# Mutating a nanobody against a Bacillaceae cupin

Target, a cupin from Bacillaceae: MEKRSIKEAMEFNEDRFSKVDVFKTKNGTLFMLNFLPNQQMPAHNHPGYELYLHVTKGSGTFTIDGNDAEVEKNDVVHVAGDEQLSFRNTGENPVSIYVTMSRVKE

Starting nanobody (VHH), the binder: EVQLQASGGGLVQAGGSLRLSCAASRSLLSFVVMGWYRQAPGKQRELVASITSDGKADYPDSVKGRFAISRDNAENTVYLQMNSLKPEDTAVYYCNTMDRSFDEFWGQGTQVTVSS

Folding the sequences together gives this model.
Amino acid sequence: MEKRSIKEAMEFNEDRFSKVDVFKTKNGTLFMLNFLPNQQMPAHNHPGYELYLHVTKGSGTFTIDGNDAEVEKNDVVHVAGDEQLSFRNTGENPVSIYVTMSRVKE
Amino acid sequence: EVQLQASGGGLVQAGGSLRLSCAASRSLLSFVVMGWYRQAPGKQRELVASITSDGKADYPDSVKGRFAISRDNAENTVYLQMNSLKPEDTAVYYCNTMDRSFDEFWGQGTQVTVSS
């Protein structure tokens, strides 16, 4: 049994959003994405995987296949591997997003 | 380890053009998105162009219509064509890639200076 705290994965970088691994395995990873104001990740997808995006700090708007989803702390969003996902922190406060990314093909 | 080498910066007059190149040490097909960022002194690094593995490009309003990102998968190289350059485009330009696991790789910066 291994235990880790996602509070310790809230690391922010002045230059770029950060990715901090929490657990990493062959079939998937659990990690934190941390965004200071104006930081973003551009649109992309993840063929062969699915993602659950849990907002643990702050609020914002995901764009998924061109559709906006407004989210706040404790919201969880599912993203299929063929959906285009992007995020930008347009607010004045930090945002942290806990991600479960899992392989979905046999 | 991924290595990215950016080049093509320099000094140019306002209204001029430059083309930046970013050579990758690995196939561009291993990345989900590639992009160019810039950072002026005392400012945050900002995205100026991105291109997905299937060729979709995106730009912020500040450069849309003036900058064009492209790639050459055979040469493992990403390009940024910058036209109608303005003094406010002066910055260090960095190329960046991200793989399926959200791991990012950065090139060394190349200075672009636009004189009026």

The site combines target strands (including K19, F31, L33, M41, Y49, L51, M101) with loops (including D15–F17 and P42–P47). At the start, binder F102 in CDR3 nestles among the strand residues and target H44 and H46. Binder V33 rests on target P42 and H44, while binder Y37, E104 and W106 meet target R16.

All structures and binding outcomes here are computed predictions, and none comes from an experiment. Numbering is sequential along each chain, not an antibody scheme. Each step mutates the parent, the best binder so far.

## Step 1: D103W and E104Y

Q: What happens when two CDR3 acids become aromatic?

A: Predicted affinity falls sharply. In the parent, D103 and E104 form salt bridges with target K19 and R16, respectively. The mutant removes both charges and cannot be placed reliably, so neither mutation alone can be blamed.

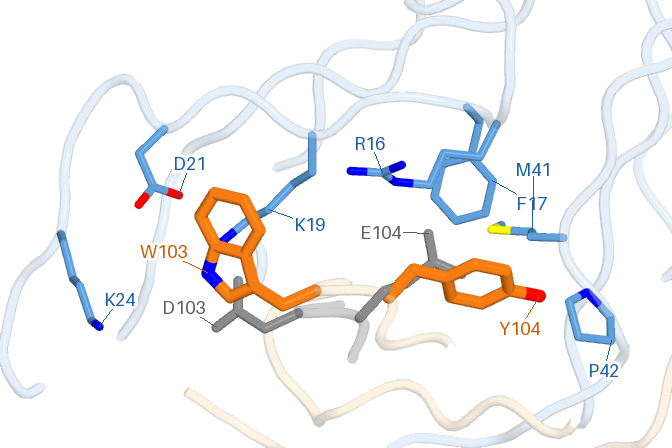
D103W and E104Y near target R16, F17 and K19, with old side chains gray, new ones orange and target residues blue. The close-ups each come from a single predicted structure, whose polar contacts are dashed; the discussion ignores those that don't recur across predictions.

## Step 2: S53R and R100P

Q: How does CDR2 arginine fare alongside CDR3 proline?

A: The pair is predicted to be tolerated, without gain, so the parent stays. Position 53, previously without steady contact, now grazes target P47. Position 100 trades packing on target Y49 for glancing contact with target H46 and M101, suggesting its arginine is dispensable.

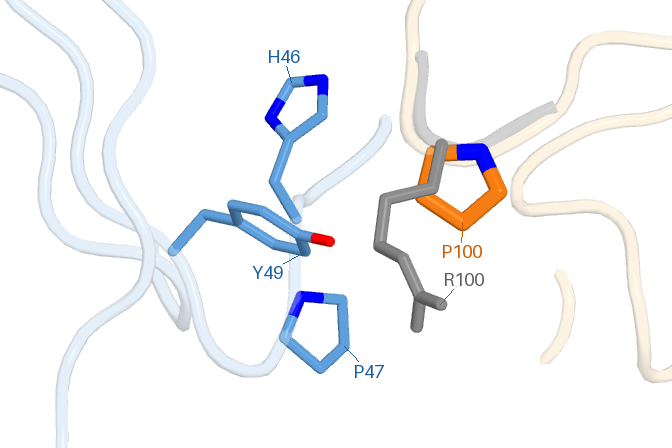
R100P with target H46, P47 and Y49.

## Step 3: S50R and D54N

Q: What if CDR2 becomes more positive?

A: A large predicted loss follows, with no dependable pose. S50 and D54 only brush target P42 and Q84, respectively. Arginine may crowd the interface, but the two effects are inseparable here.

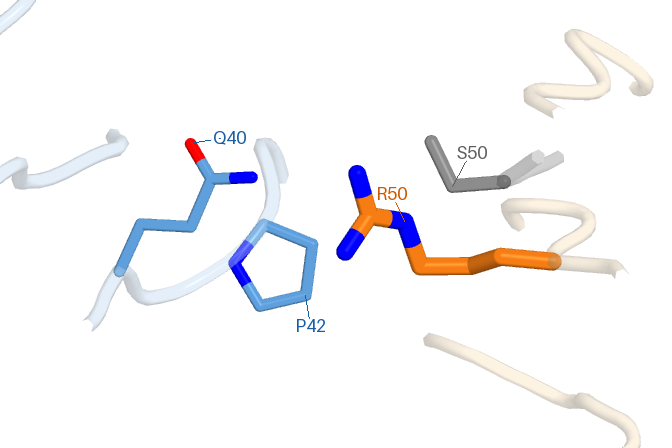
S50R with target Q40 and P42.

## Step 4: F102L and E104L

Q: What do two leucines do in CDR3?

A: Predicted binding is about level, and the parent stays. L102 keeps target K19, F31, H44 and H46 but loses L33, M41, L51 and M101. L104 keeps target F17 and loses R16. Binder Q44 gains hydrogen bonds to target P37 and N38, which may offset those losses.

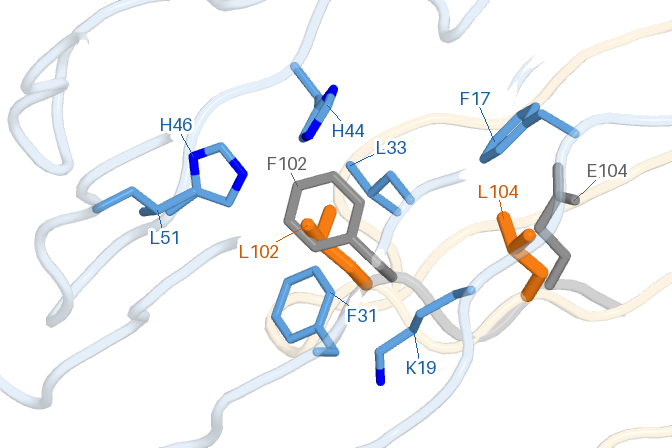
F102L and E104L with target F17, K19, F31, H44 and H46.

## Step 5: M98T and S101W

Q: What if one CDR3 side chain shrinks while another grows?

A: The mutant underperforms in silico. The parent's M98 lies against target H44, and its S101 makes a backbone hydrogen bond to target K19. The new pose is too uncertain to show which mutation matters.

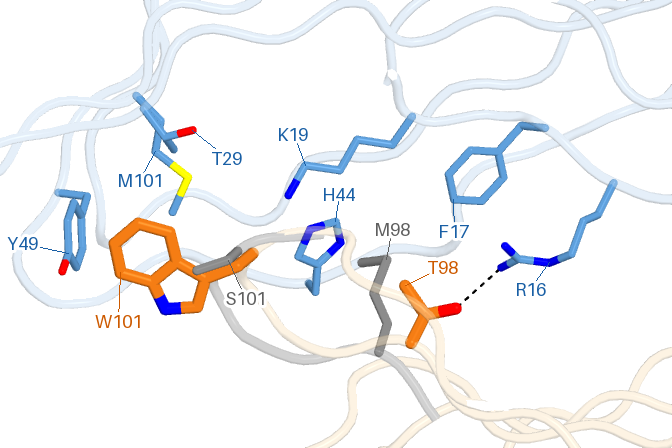
M98T and S101W with target F17, K19 and H44.

## Step 6: E104D

Q: Does shortening this CDR3 acid matter?

A: It is predicted to diminish binding. Aspartate keeps the salt bridge to target R16 but no longer reaches target F17, and binder Y37 loses R16. Charge alone appears insufficient at 104.

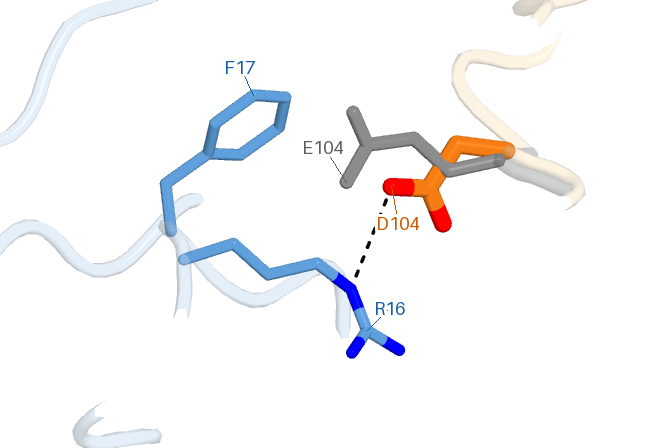
E104D with target R16 and F17.

## Step 7: D54Y

Q: How does tyrosine fare at this CDR2 position?

A: Predicted affinity falls. Aspartate only skims target Q84, whereas tyrosine lies against target P47. Aromatic rings often suit proline, so these contacts leave the loss unexplained.

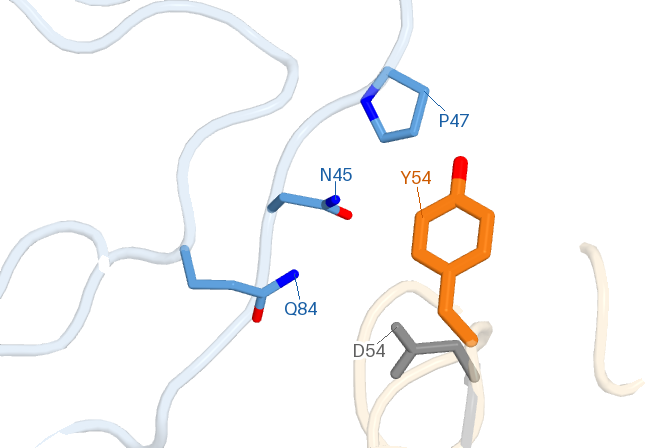
D54Y with target N45, P47 and Q84.

## Step 8: S50Y

Q: And tyrosine at position 50 of CDR2?

A: This is predicted to be damaging. Serine's light touch on target P42 becomes fuller packing. Elsewhere, binder D103 gains a salt bridge to target K24 but approaches the like-charged target D21. The ring's bulk may disturb the fit.

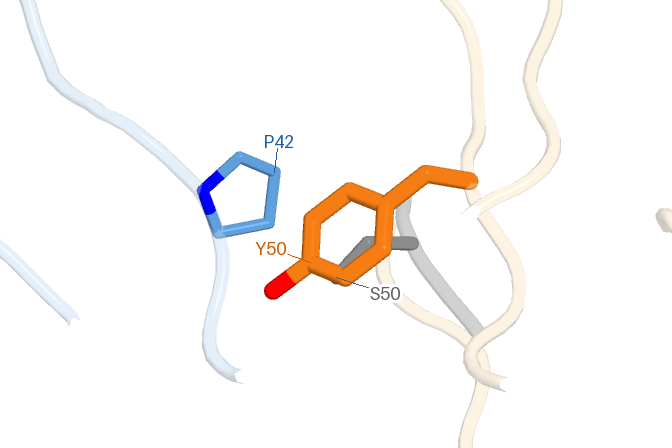
S50Y with target P42.

## Step 9: V33T

Q: What does a hydroxyl in place of a methyl do in CDR1?

A: It brings a large predicted loss. Valine sits against target P42 and H44, while the threonine mutant has no trustworthy pose. Their shapes are similar, so burying a polar group may be the cost.

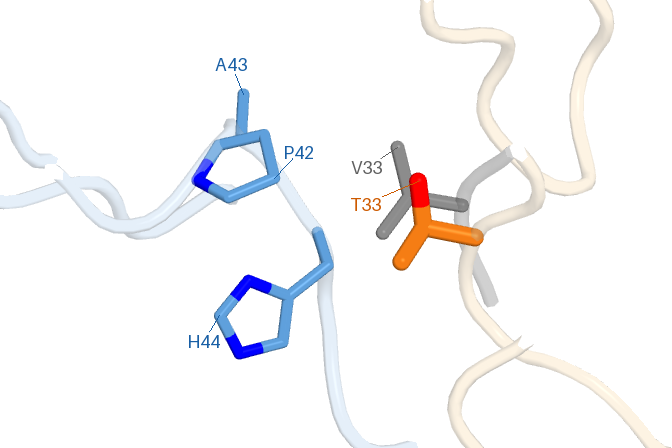
V33T with target P42, A43 and H44.

## Step 10: S50N

Q: What about a modestly larger polar residue here in CDR2?

A: Asparagine underperforms in silico. Like serine, it merely grazes target P42, but binder V33 loses target H44. Every larger residue tried at 50 accompanies a loss, suggesting limited room.

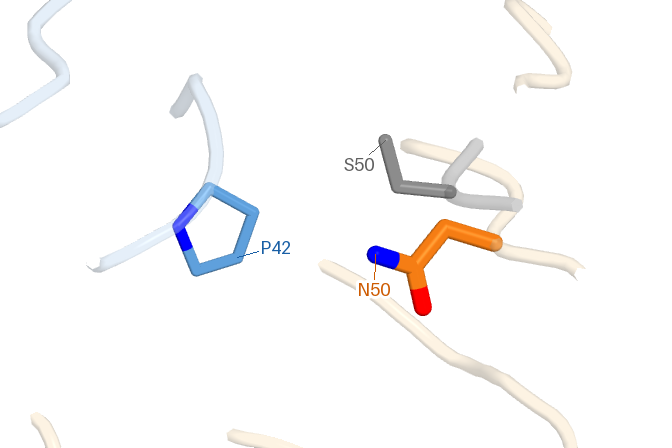
S50N with target P42.

## Step 11: V33P

Q: How does proline compare with valine in CDR1?

A: Predicted affinity drops steeply, and no reliable pose emerges. Proline is nonpolar but constrains the backbone and lacks an amide hydrogen. Packing on target P42 and H44 probably needs valine's shape as well as its hydrophobicity.

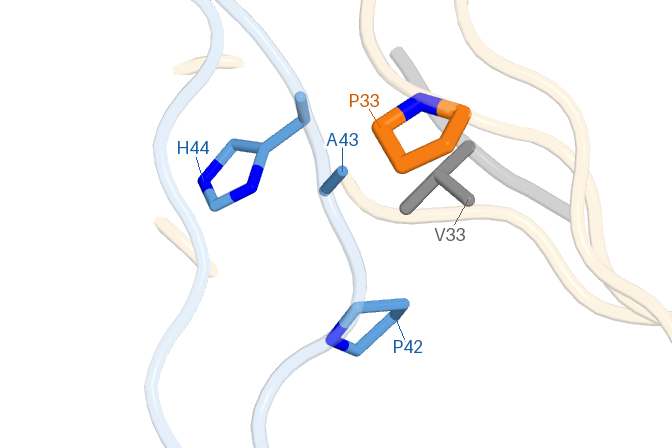
V33P with target P42, A43 and H44.

## Step 12: M98V

Q: What if this CDR3 methionine becomes a branched hydrophobe?

A: It is predicted to be severely damaging, and the pose is uncertain. Valine, like threonine in step 5, is short and β-branched, so it may lack methionine's flexible reach to target H44.

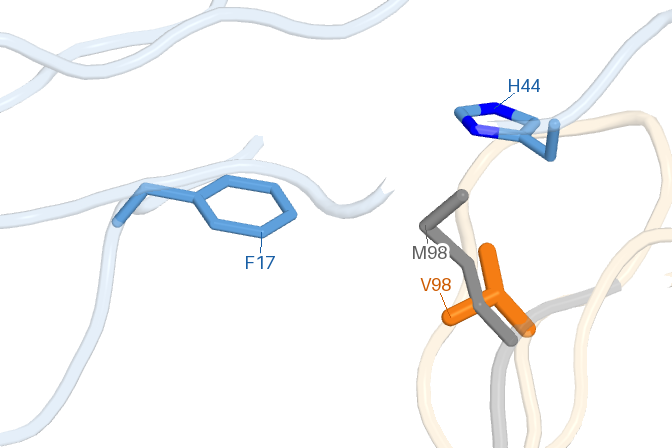
M98V with target F17 and H44.

## Step 13: S101P

Q: What does stiffening CDR3 here do?

A: The result is a predicted loss, without a convincing pose. Serine bonds to target K19 through its backbone, and proline may distort the geometry that bond requires.

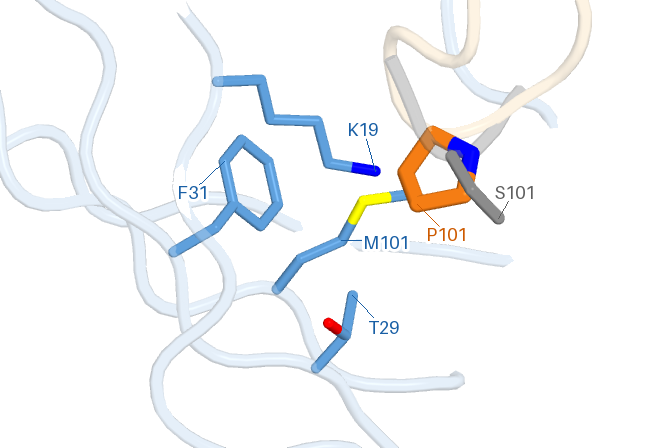
S101P with target K19, F31 and M101.

## Step 14: N96K

Q: How does lysine fare at the base of CDR3?

A: It is predicted to diminish binding greatly. N96 has no steady target contact and the mutant has no credible pose, so contacts offer no explanation. Repulsion from target R16 is one possibility.

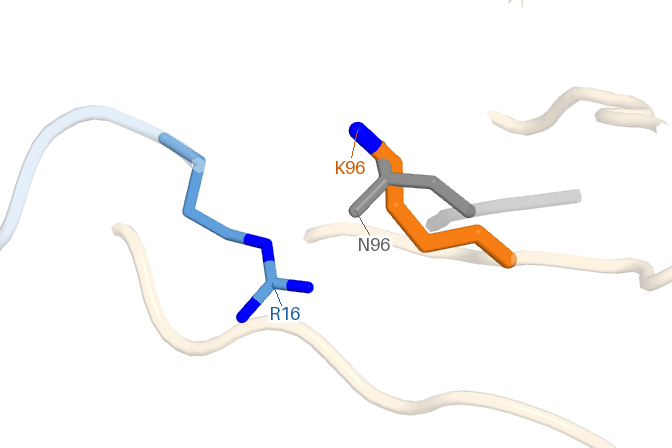
N96K with target R16.

## Step 15: E104W

Q: What happens with tryptophan at this CDR3 position?

A: It is predicted to boost binding greatly, and becomes the parent. Tryptophan gives up the salt bridge to target R16, still packs against R16 and F17, and adds a hydrogen bond to the F17 backbone. As the pose shifts, binder R45 pairs with target D15, binder Y37 moves from R16 to D15, and V33 loses target H44. The new backbone bond may contribute, and the acid is evidently dispensable.

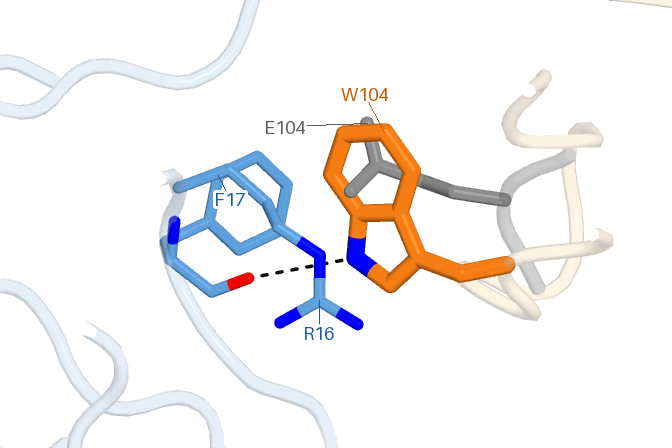
E104W with target R16 and F17.

## Step 16: S101G and W104Q

Q: What if both CDR3 residues become smaller?

A: The pair outperforms the parent in silico and is carried forward. G101 keeps the backbone bond to target K19. Q104 lets go of target R16 but retains both packing and the backbone bond at F17. The pose shifts again: binder R45 loses its D15 salt bridge, V33 regains target H44, and binder Q44 bonds to target N38 and the P37 backbone. Glycine's flexibility may help, but neither mutation is tested alone.

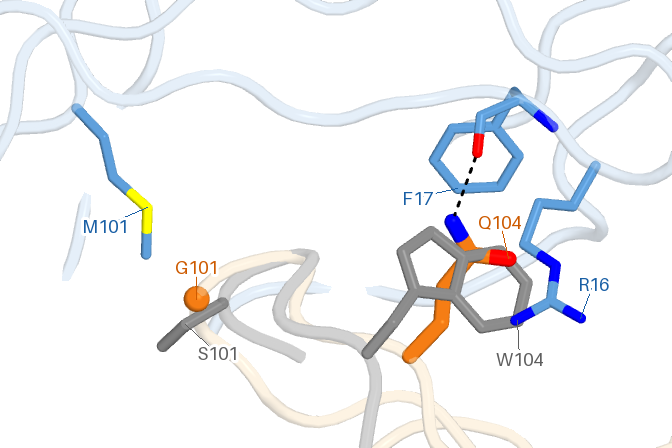
S101G and W104Q with target R16, F17 and M101.

## Step 17: R100V

Q: How does valine compare with this CDR3 arginine?

A: It is predicted to be advantageous and is kept. Arginine lies against target H46 and Y49 and hydrogen-bonds to the target P47 backbone. Valine loses that bond but keeps both ring contacts, perhaps at a lower cost in lost water and flexibility.

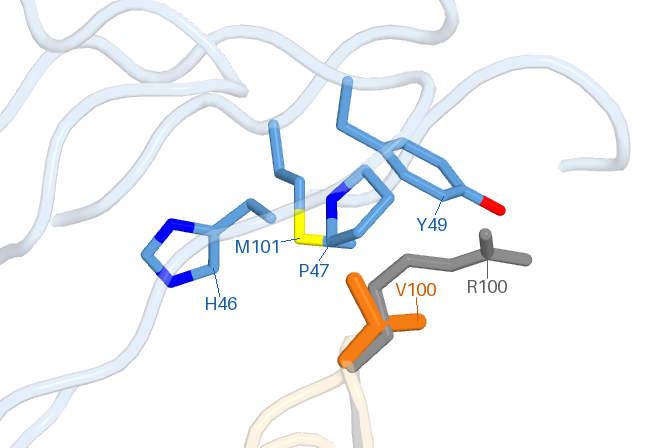
R100V with target H46, P47 and Y49.

## The resulting design

The best design carries R100V, S101G and E104Q. Its predicted binding is far better than the start's, and its modelled interface is confident.

Final nanobody: EVQLQASGGGLVQAGGSLRLSCAASRSLLSFVVMGWYRQAPGKQRELVASITSDGKADYPDSVKGRFAISRDNAENTVYLQMNSLKPEDTAVYYCNTMDVGFDQFWGQGTQVTVSS

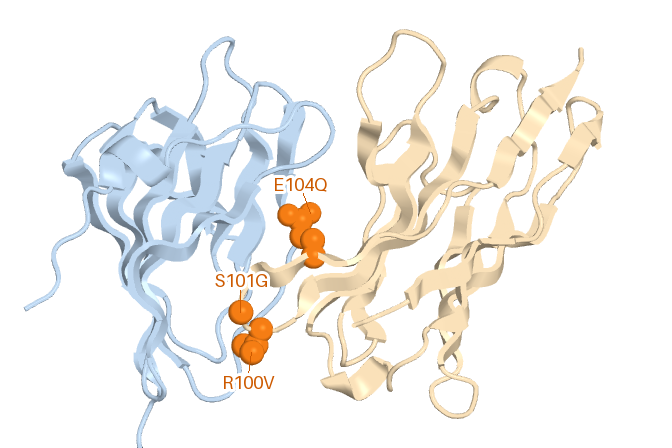
The final complex, target pale blue and binder pale orange, with side chains that differ from the start as orange spheres.

## What this target wants

The predictions favor a hydrophobic core. Binder F102 fills the pocket of target F31, L33, M41, H44, H46, L51 and M101, although leucine is tolerated alongside E104L. Binder V33 covers target P42 and H44, M98 reaches target F17 and H44, and a compact valine at 100 suits target H46 and Y49.

Around that core, they favor a small, flexible residue at binder 101 for the backbone bond to target K19, and a side chain at 104 that both packs on target F17 and bonds to its backbone, as tryptophan and glutamine do. Binder D103 retains its salt bridge to K19, though it is never mutated alone.

They disfavor threonine or proline at binder 33, larger residues at 50, tyrosine at 54, lysine at 96, short branched residues at 98, proline at 101 and aspartate at 104. Added contact alone, as with the CDR2 tyrosines, does not ensure a predicted gain.